Antibody Fv variants against D,D-heptose 1,7-bisphosphate phosphatase

Target sequence, from the D,D-heptose 1,7-bisphosphate phosphatase of Lactobacillaceae: MNILNNYTTVFIDRDGTIGGNGHYQSLNDFELFPYALSSIARLKAHGMSVFALSNQTHIEKGDMNYYDFFNSLIRMGFDDAFICPHSEQTNCNCRKPKKGLIEQAHRKYNFQNKQSIIIGDRFSSDIQLAQNCQMLGIHVATGKFEPQYFIDNQNHQKKNIITVQNLENAVNYVLSN

Starting Fv: VH: QVQLQESGPGLVKPSETLSLTCTVSGFSVRSNAVHWVRQAPGKGLEWLGVINGRGIPWYNTPFTSRLTISVDTSKNQFSLKLSSVTAADTAVYYCARLRLGGFDHWGQGTLVTVSS VL: EIVLTQSPDFQSVTPKEKVTITCRASQSVLQFLHWYQQKPDQSPKLLIKHASTLHSGIPSRFSGSGSGTDFTLTINSLEAEDAATYYCQQDYTVEPTFGQGTKLEIK

Backbone model:
């Protein structure tokens, strides 16, 4: 049963996925990939909700203002943004791959995990979160990528994980189905 | 059952604002987007813009200074306003849903004539 | 902006004949090309999605092919009710564009 598309909701990582190189960059230094804004807009033009989903430790460190970061994501065309500001040492519930950011989204929006997608460059955070939530994970080869997980995934052919070159290819996959 | 229905005045004077409403049923406004497309008499189809259920629009480049698209989710309504109209804006105006493989549902269209 | 150019602009055809309409994109649109039929005073009707997938309820005499820049709509055995204007449309970019249309008339 394959007829209708099932996806209504897409969560997209920032660093290494829509721009930059996967490492921290300030708002002034962060450069979008040429396809980033159009990729977000295409998903929305097909009726999907599109949310940013980011671990941004530099907020806790004091280098990044939460509201400046949040507003930058909204200006890129995201419908909303879910941001973990903590370092790993804080042991919060919201740092990917923990589920806290998705739980925040559920408190605010009505959507089904089975109809949701996470797109990101880091397997150990983004794709692992998709696995933890039983969502489709689309792993992009930009940013950090973490190629050891790519090789392992190819060898095991895990369900609900797709690997593509970049965000534009991810969006083409989503909109083809 | 997905349905879209355009409504608004059929006659608008030059230099004024064209204002239309698209009323929708049979789908969730929050999980869909509505597009506006027009067709001048005897001519082809021209895409105007889109808005999602969260209220964020995208306009066809030539229309960015004159076009406003909005949504009222409590009424299941989408609105189009086109300012400073001329005779070149005379067309049948459609609202339509784009969903993973083209525009699968269209309203019946409403003719708007721009004339003195 | 991606320009879609259809050929021919007009074609007068005999029932039962095979009809071919082409659409050429100025840049690759991959498979994100769709075909519509529009009869006078009616809204467009989706026929083919993603270049080659028949939309629900469309007769099997319609088919589509192509990818990238060159696409074809085929009507294998034309029926009188198929007299209409046909449009291709791409949504590979955020701003969808339409071809100029191909009008089919019955001889």
């Amino acid at each position: 049963m394959n007829i209708l598309n099932n996806y209504t909701t897409v969560f997209i990582d920032r660093d290494g996925t829509i721009g930059g190189n996967g490492h921290y960059q300030s708002l002034n230094d962060f450069e979008l990939f040429p396809y980033a804004l159009s990729s977000i807009a295409r998903l929305k033009a097909h009726g999907m909700s599109v949310f940013a989903l980011s671990n941004q430790t530099h907020i806790e460190k004091g280098d990044m203002n939460y509201y400046d970061f949040f507003n930058s994501l909204i200006r890129m065309g995201f419908d909303d943004a879910f941001i973990c500001p903590h370092s790993e040492q804080t042991n919060c519930n919201c740092r990917k791959p923990k589920k806290g950011l998705i739980e925040q989204a559920h408190r605010k929006y009505n959507f089904q995990n089975k109809q949701s997608i996470i797109i990101g460059d880091r397997f150990s955070s983004d794709i692992q979160l998709a696995q933890n939530c039983q969502m489709l994970g689309i792993h992009v080869a930009t940013g950090k990528f973490e190629p050891q997980y790519f090789i392992d995934n190819q060898n095991h052919q895990k369900k609900n994980i797709i690997t593509v070159q970049n965000l534009e290819n991810a969006v083409n996959y989503v909109l083809s189905n | 059952q997905v349905q879209l229905q355009e409504s608004g005045p059929g006659l608008v004077k030059p230099s004024e604002t064209l204002s239309l409403t698209c009323t929708v049923s049979g789908f969730s406004v929050r999980s869909n987007a509505v597009h506006w497309v027009r067709q001048a008499p005897g001519k082809g189809l021209e895409w105007l813009g889109v808005i999602n259920g969260r209220g964020i629009p995208w306009y066809n480049t030539p229309f960015t200074s004159r076009l406003t698209i909005s949504v009222d989710t409590s009424k299941n309504q989408f609105s189009l306003k086109l300012s400073s109209v001329t005779a070149a804006d005379t067309a049948v105006y459609y609202c339509a849903r784009l969903r993973l493989g083209g525009f699968d549902h269209w309203g019946q269209g409403t003719l708007v004539t721009v004339s003195s | 902006e991606i320009v879609l150019t259809q050929s021919p602009d007009f074609q007068s055809v005999t029932p039962k004949e095979k009809v071919t309409i082409t659409c050429r994109a100025s840049q690759s649109v991959l498979q994100f090309l769709h075909w519509y039929q529009q009869k006078p005073d009616q809204s467009p009707k989706l026929l083919i999605k993603h270049a080659s997938t028949l939309h629900s309820g469309i007769p099997s005499r319609f088919s589509g092919s192509g990818s990238g820049t060159d696409f074809t709509l085929t009507i294998n055995s034309l029926e009188a009710e198929d007299a209409a204007t046909y449009y291709c449309q791409q949504d590979y970019t955020v701003e969808p564009t339409f071809g100029q249309g191909t009008k089919l008339e019955i001889k």

Residues are numbered sequentially along each chain, not by an antibody scheme, and Fv residues are labelled heavy or light. All structures were modelled, and every effect on binding came from a calculation on the interface rather than from a measurement.

The site comprised two helical stretches of the target, S38 to H46 and E168 to S176, with nearby loop and strand residues. In the starting model, heavy A33 and H35 lay against target A45, heavy W58 against target A41 and heavy L98 against target H46, while heavy N52 and R54 reached target D79. Light Q31, F32 and H50 covered target N172, L175 and S176 on the second helix. Light Y92 bridged the helices at target R42 and E168, and light V94 rested on target S38 and A41. Each mutation was made in, and compared with, the working design, meaning the best up to that point.

(1) Light T93N was predicted to diminish binding relative to the starting Fv. In CDR-L3, threonine and asparagine alike only grazed target R42, so the contacts did not explain the difference. Threonine was kept.

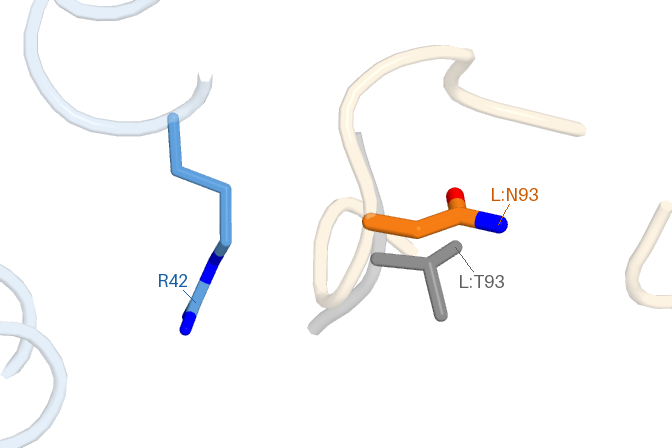
Light T93N beside target R42, with the old side chain in gray, the new one in orange and the target in blue. Each close-up shows one of several predicted models, with close polar atoms joined by dashes; a bond that most other predictions lack is treated as absent in the text.

(2) Heavy S31T, in CDR-H1, scored below the working design and was set aside. Serine had made marginal contact with target G47. Threonine, larger by a methyl group, brushed target G47 and M48 without settling against either, and heavy L100 gained packing on target M48. These small changes offered no clear reason for the decline.

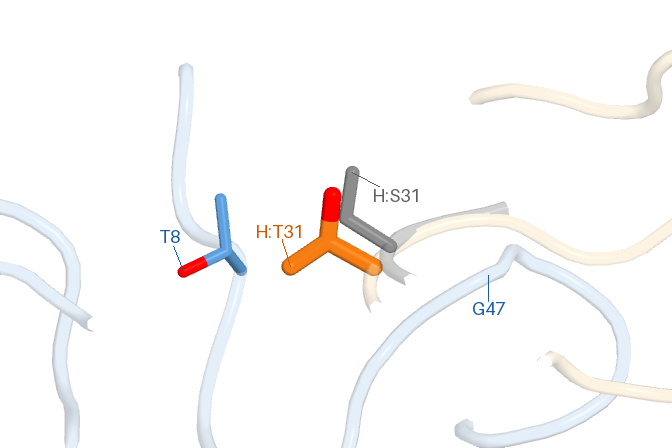
Heavy S31T with target T8 and G47.

(3) Heavy R99H left predicted affinity about the same. The CDR-H3 arginine had donated a hydrogen bond to the backbone of target H46, whereas histidine merely skirted target N6, Y7 and H46. That bond therefore seemed to contribute little, perhaps because fixing a long, flexible side chain offsets much of the gain. The working design retained arginine.

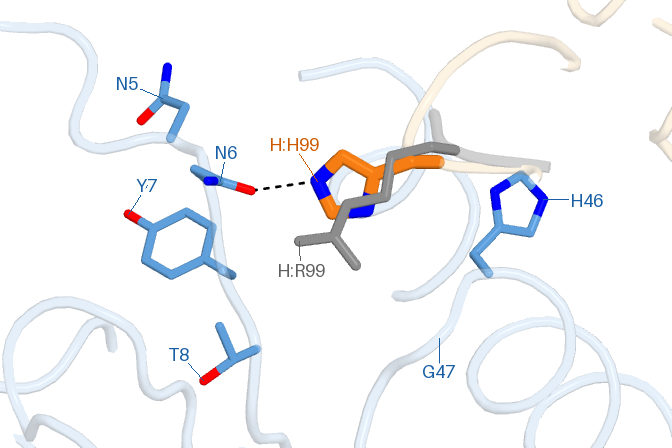
Heavy R99H with target N6, Y7, H46 and their neighbours.

(4) Heavy S31N was predicted to boost binding. Where serine had scarcely reached target G47, asparagine packed against target T8. Its amide extends farther than the hydroxyl of serine or threonine, which may have let it use a surface that neither shorter residue engaged. The mutation was carried forward into the working design.

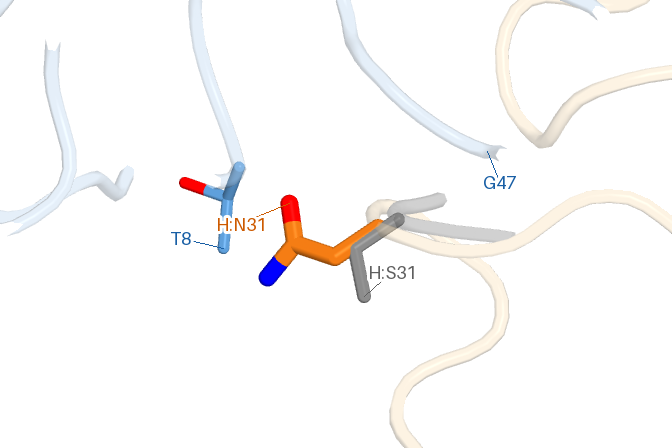
Heavy S31N with target T8 and G47.

(5) With light V94Y, predicted affinity was far lower. Valine in CDR-L3 had fitted against both target S38 and A41, about a helical turn apart, but tyrosine held only the latter. Heavy W58 also lost its packing on target A41, and heavy V50 its packing on target A45. The ring was probably too bulky for this close approach to the helix and disturbed the heavy chain alongside it. Valine stayed.

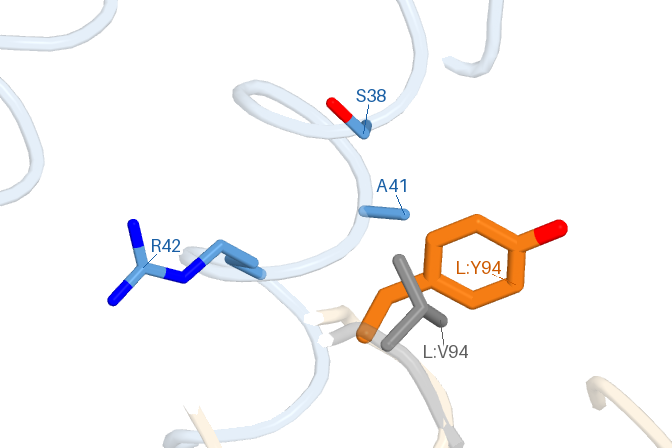
Light V94Y with target S38, A41 and R42.

(6) Heavy N31K scored far below the working design. Lysine gave up the packing on target T8 and instead formed a hydrogen bond to the backbone of target N110. The backbone hydrogen bond between heavy N32 and target G47 disappeared, as did the bond from heavy R99 to the backbone of target Y7. Reach alone was apparently insufficient here: a mid-sized neutral amide suited the position better than either a short hydroxyl or a long, charged chain. Asparagine was retained.

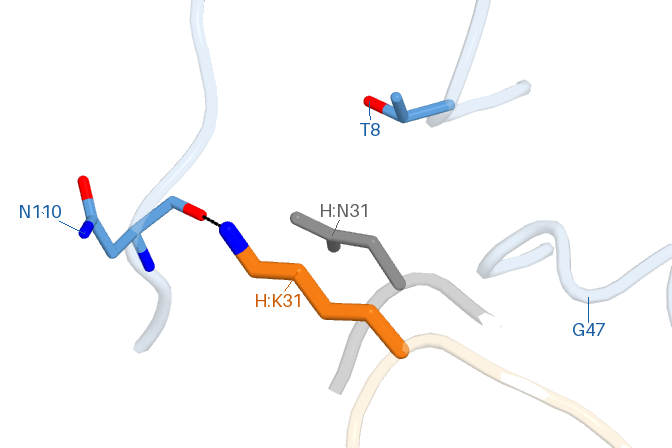
Heavy N31K with target T8, G47 and N110.

(7) The design with heavy N52Y was predicted to bind much worse and was dropped. In CDR-H2, asparagine had lain against target K44 and hydrogen-bonded to target D79. Tyrosine spread over target G47, M48, S49 and D79, bonding to the backbone and side chain of S49, and heavy L100 gained a backbone hydrogen bond to target H46. However, the bond to target D79 was gone, along with the contacts of heavy N31, N32 and V50 with target T8, G47 and A45, respectively. The large ring seemed to make its own contacts at the expense of the surrounding fit.

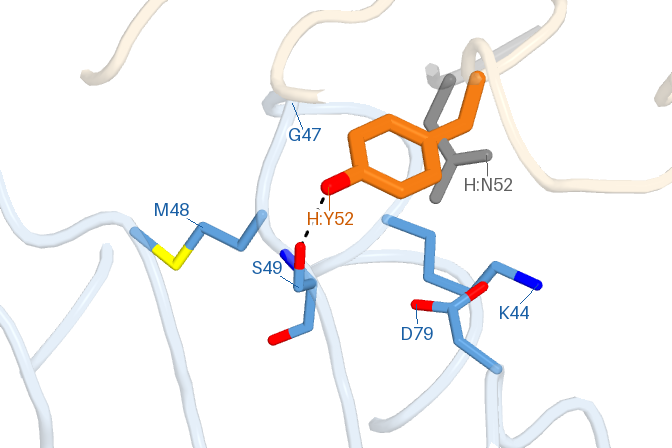
Heavy N52Y with target K44, G47, M48, S49 and D79.

(8) Heavy R54S scored about level with the working design. This CDR-H2 arginine had hydrogen-bonded to target S49 and rested on target D79 and Y109; serine engaged only D79, through packing and a hydrogen bond. Light D91 gained packing on target H46, while heavy N31 lost its packing on target T8, heavy N32 its bond to target G47 and light Y92 its bond to target E168. Gains and losses may have cancelled, suggesting that the long cationic side chain was not essential. The mutation was not adopted.

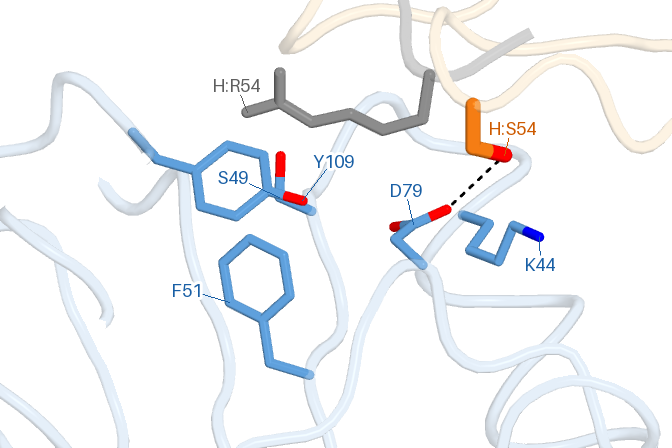
Heavy R54S with target residues including S49, D79 and Y109.

(9) Predicted affinity was lower with light Y92T. The CDR-L3 backbone still bonded to target R42, but threonine lacked the hydrogen bond that tyrosine had made to target E168, presumably being too short. Light D91 added a backbone bond to target R42, whereas heavy N31, N32 and R99 lost their respective interactions with target T8, G47 and Y7. The cost may thus have been shared between the chains. Tyrosine remained in place.

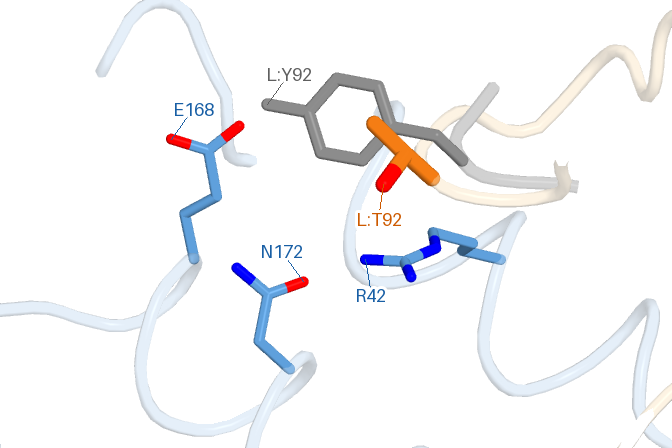
Light Y92T with target R42, E168 and N172.

(10) Light Y92K scored above the working design. Lysine preserved the backbone bond to target R42 and replaced the hydrogen bond to target E168 with a salt bridge. It also brought a positive charge near that of target R42, and heavy R99 lost its bond to the backbone of target Y7. Pairing with the glutamate apparently outweighed both drawbacks. Light Y92K joined heavy S31N in the working design.

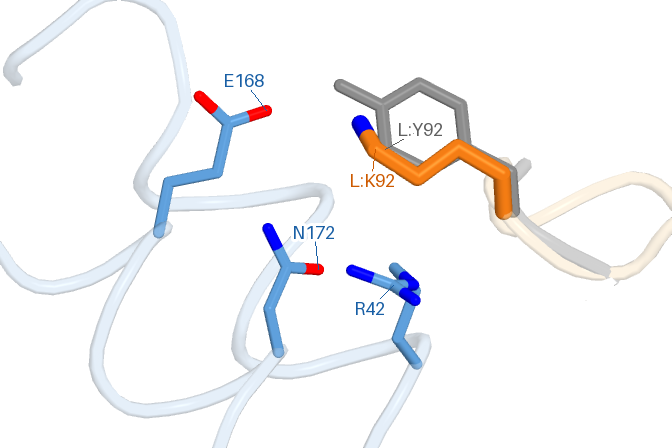
Light Y92K with target R42, E168 and N172.

(11) Heavy A33V was predicted to diminish binding. The CDR-H1 alanine had sat against target A45; valine met target G47 instead, and heavy V50 also came away from target A45. There was probably room for a methyl group at the end of this helix, but not for a branched side chain in the same arrangement. Alanine was kept.

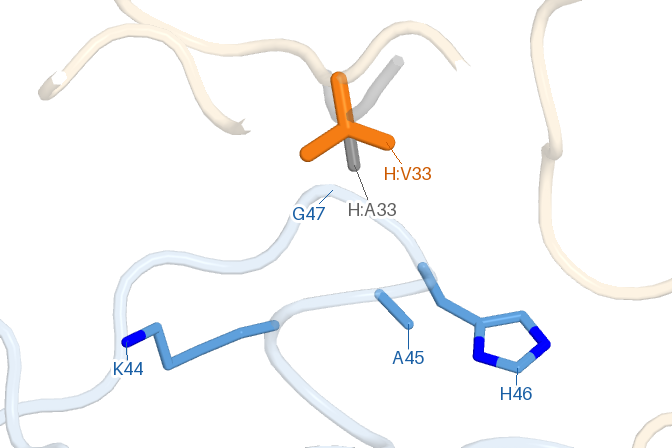
Heavy A33V with target K44, A45, H46 and G47.

(12) Heavy A33L scored far below the working design and was discarded. The variant could not be placed reliably on the target, so what replaced the alanine contact with target A45 was unknown. The steeper decline with leucine than with valine was nonetheless consistent with a tight limit on size.

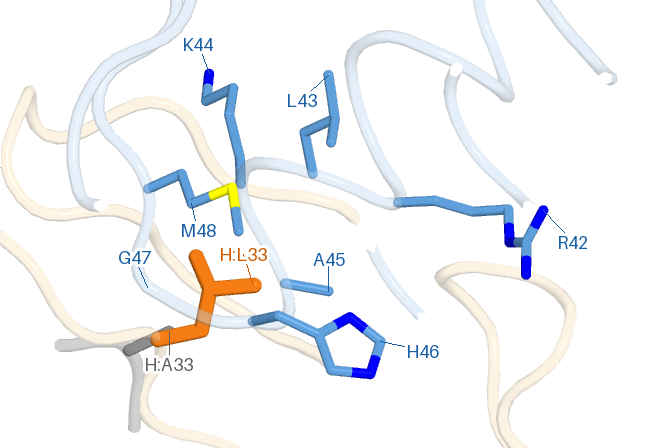
Heavy A33L laid onto the earlier design's pose, with target R42 to G47 and M48.

(13) With light F32R, the Fv was predicted to bind much worse. Phenylalanine in CDR-L1 had covered target N172, L175 and S176, and the arginine variant gave no dependable binding geometry for comparison. A flexible, charged side chain was plausibly a poor substitute for a flat nonpolar ring over the target leucine. Phenylalanine stayed.

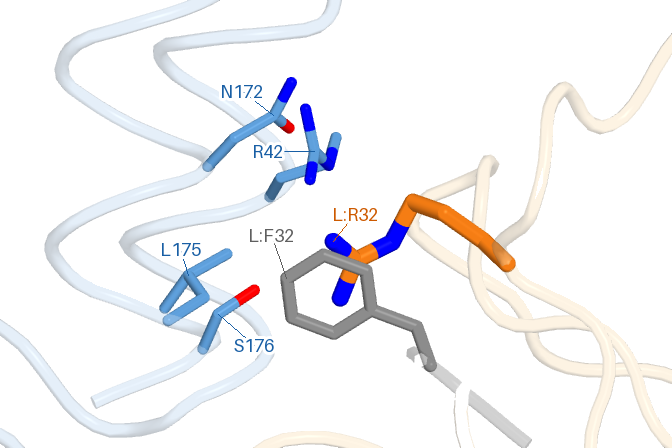
Light F32R with target R42, N172, L175 and S176.

(14) Predicted affinity was higher with heavy L100P. In the working design, this CDR-H3 leucine had packed only against target L175, whereas proline lay against both H46 and L175, spanning the two target helices. Light H50 gained a hydrogen bond to the backbone of target S176 and packing on target N177, although heavy R54 lost its bond to target S49. The compact ring may have allowed closer seating while stiffening the loop. The mutation was carried forward with heavy S31N and light Y92K.

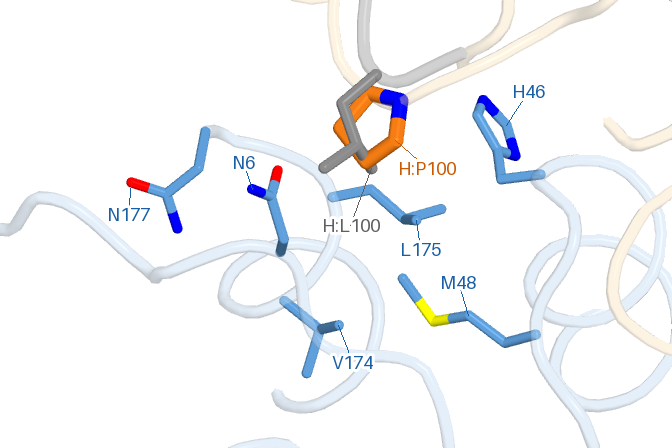
Heavy L100P with target residues including H46, L175 and N177.

(15) Light K92D scored below the working design. Aspartate kept the backbone bond to target R42 and turned the nearby like charge into a salt bridge, but gave up the bridge to target E168. Heavy R99 gained a hydrogen bond to target N6. Of the two charged target partners, E168 appeared the more valuable for this side chain, in keeping with the decline when threonine replaced tyrosine. Lysine was retained.

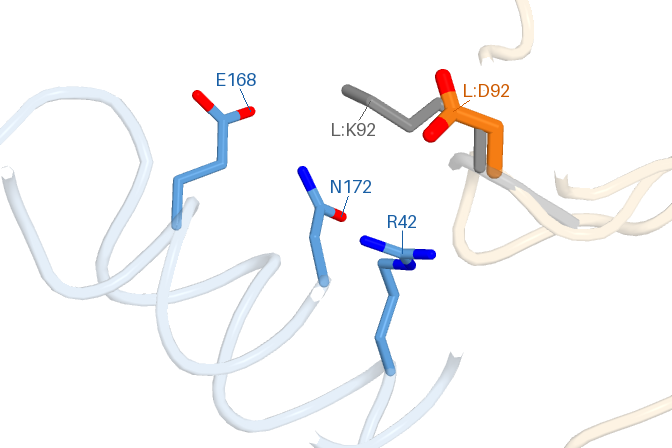
Light K92D with target R42, E168 and N172.

(16) Heavy N32H had no appreciable effect on predicted binding. By this stage the CDR-H1 asparagine made only glancing contact with target G47, and histidine did likewise. Heavy R54 recovered its bond to target S49, while light H50 lost its packing on target N177. The side chain seemed peripheral to the interface, and the working design was left unchanged.

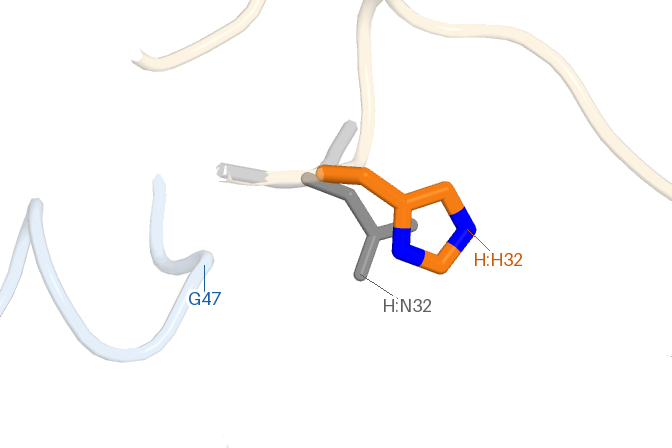
Heavy N32H with target G47.

(17) Heavy L98E was predicted to diminish binding sharply. Leucine in CDR-H3 had packed against target H46, but the glutamate complex was too uncertain for contacts to be assigned. A likely cost was stripping water from a carboxylate at a position suited to nonpolar packing. Leucine was kept.

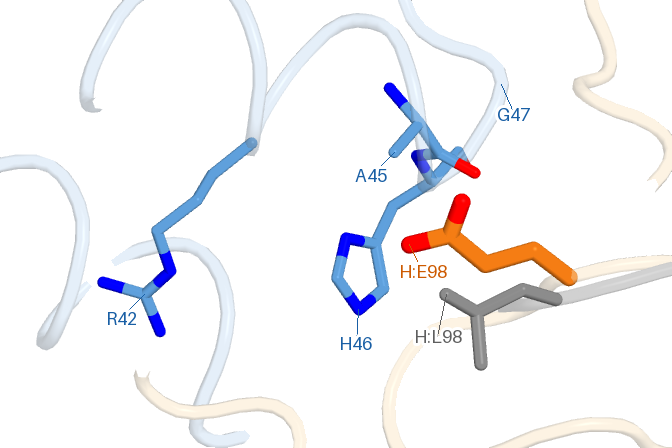
Heavy L98E laid onto the earlier design's pose, with target R42, A45, H46 and G47.

The best overall was design 14, which combined heavy S31N/L100P with light Y92K. It scored far above the starting Fv, and its interface was modelled with confidence.

Final Fv: VH: QVQLQESGPGLVKPSETLSLTCTVSGFSVRNNAVHWVRQAPGKGLEWLGVINGRGIPWYNTPFTSRLTISVDTSKNQFSLKLSSVTAADTAVYYCARLRPGGFDHWGQGTLVTVSS VL: EIVLTQSPDFQSVTPKEKVTITCRASQSVLQFLHWYQQKPDQSPKLLIKHASTLHSGIPSRFSGSGSGTDFTLTINSLEAEDAATYYCQQDKTVEPTFGQGTKLEIK

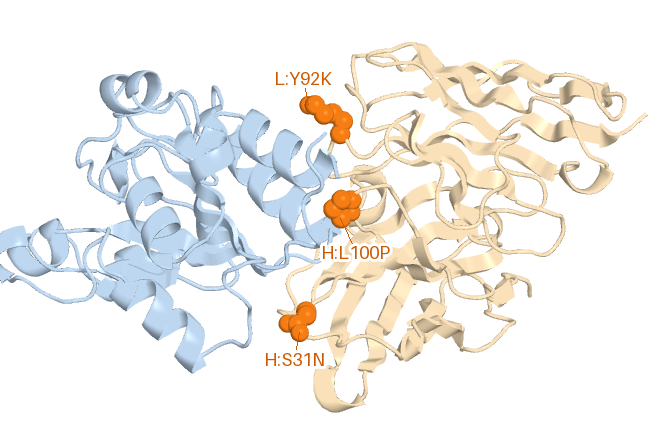
The final complex, with the target in pale blue, the Fv in pale orange and the side chains of heavy S31N/L100P and light Y92K as orange spheres.

Taken together, the predictions favored a close fit across both target helices. On the first, this meant small heavy A33 against target A45, compact light V94 against target S38 and A41, and nonpolar heavy L98 against target H46. Proline at heavy 100 linked target H46 to L175, and aromatic light F32 covered the second helix. Heavy H35 and W58 and light Q31, H50 and D91 also made contacts in the final model, but were not varied.

Among polar positions, the predictions favored a long, positive side chain at light 92, paired with target E168, and asparagine at heavy 52, bonded to target D79. Asparagine was also preferred at heavy 31, although its packing on target T8 was not among the final contacts, leaving the reason uncertain. Heavy 32, 54 and 99 each tolerated the one substitution tried. The changes to avoid, by these predictions, were added bulk at heavy 33, heavy 52 or light 94, charge in place of the nonpolar side chains at heavy 98 or light 32, lysine or threonine at heavy 31, asparagine at light 93, and side chains at light 92 too short to reach target E168.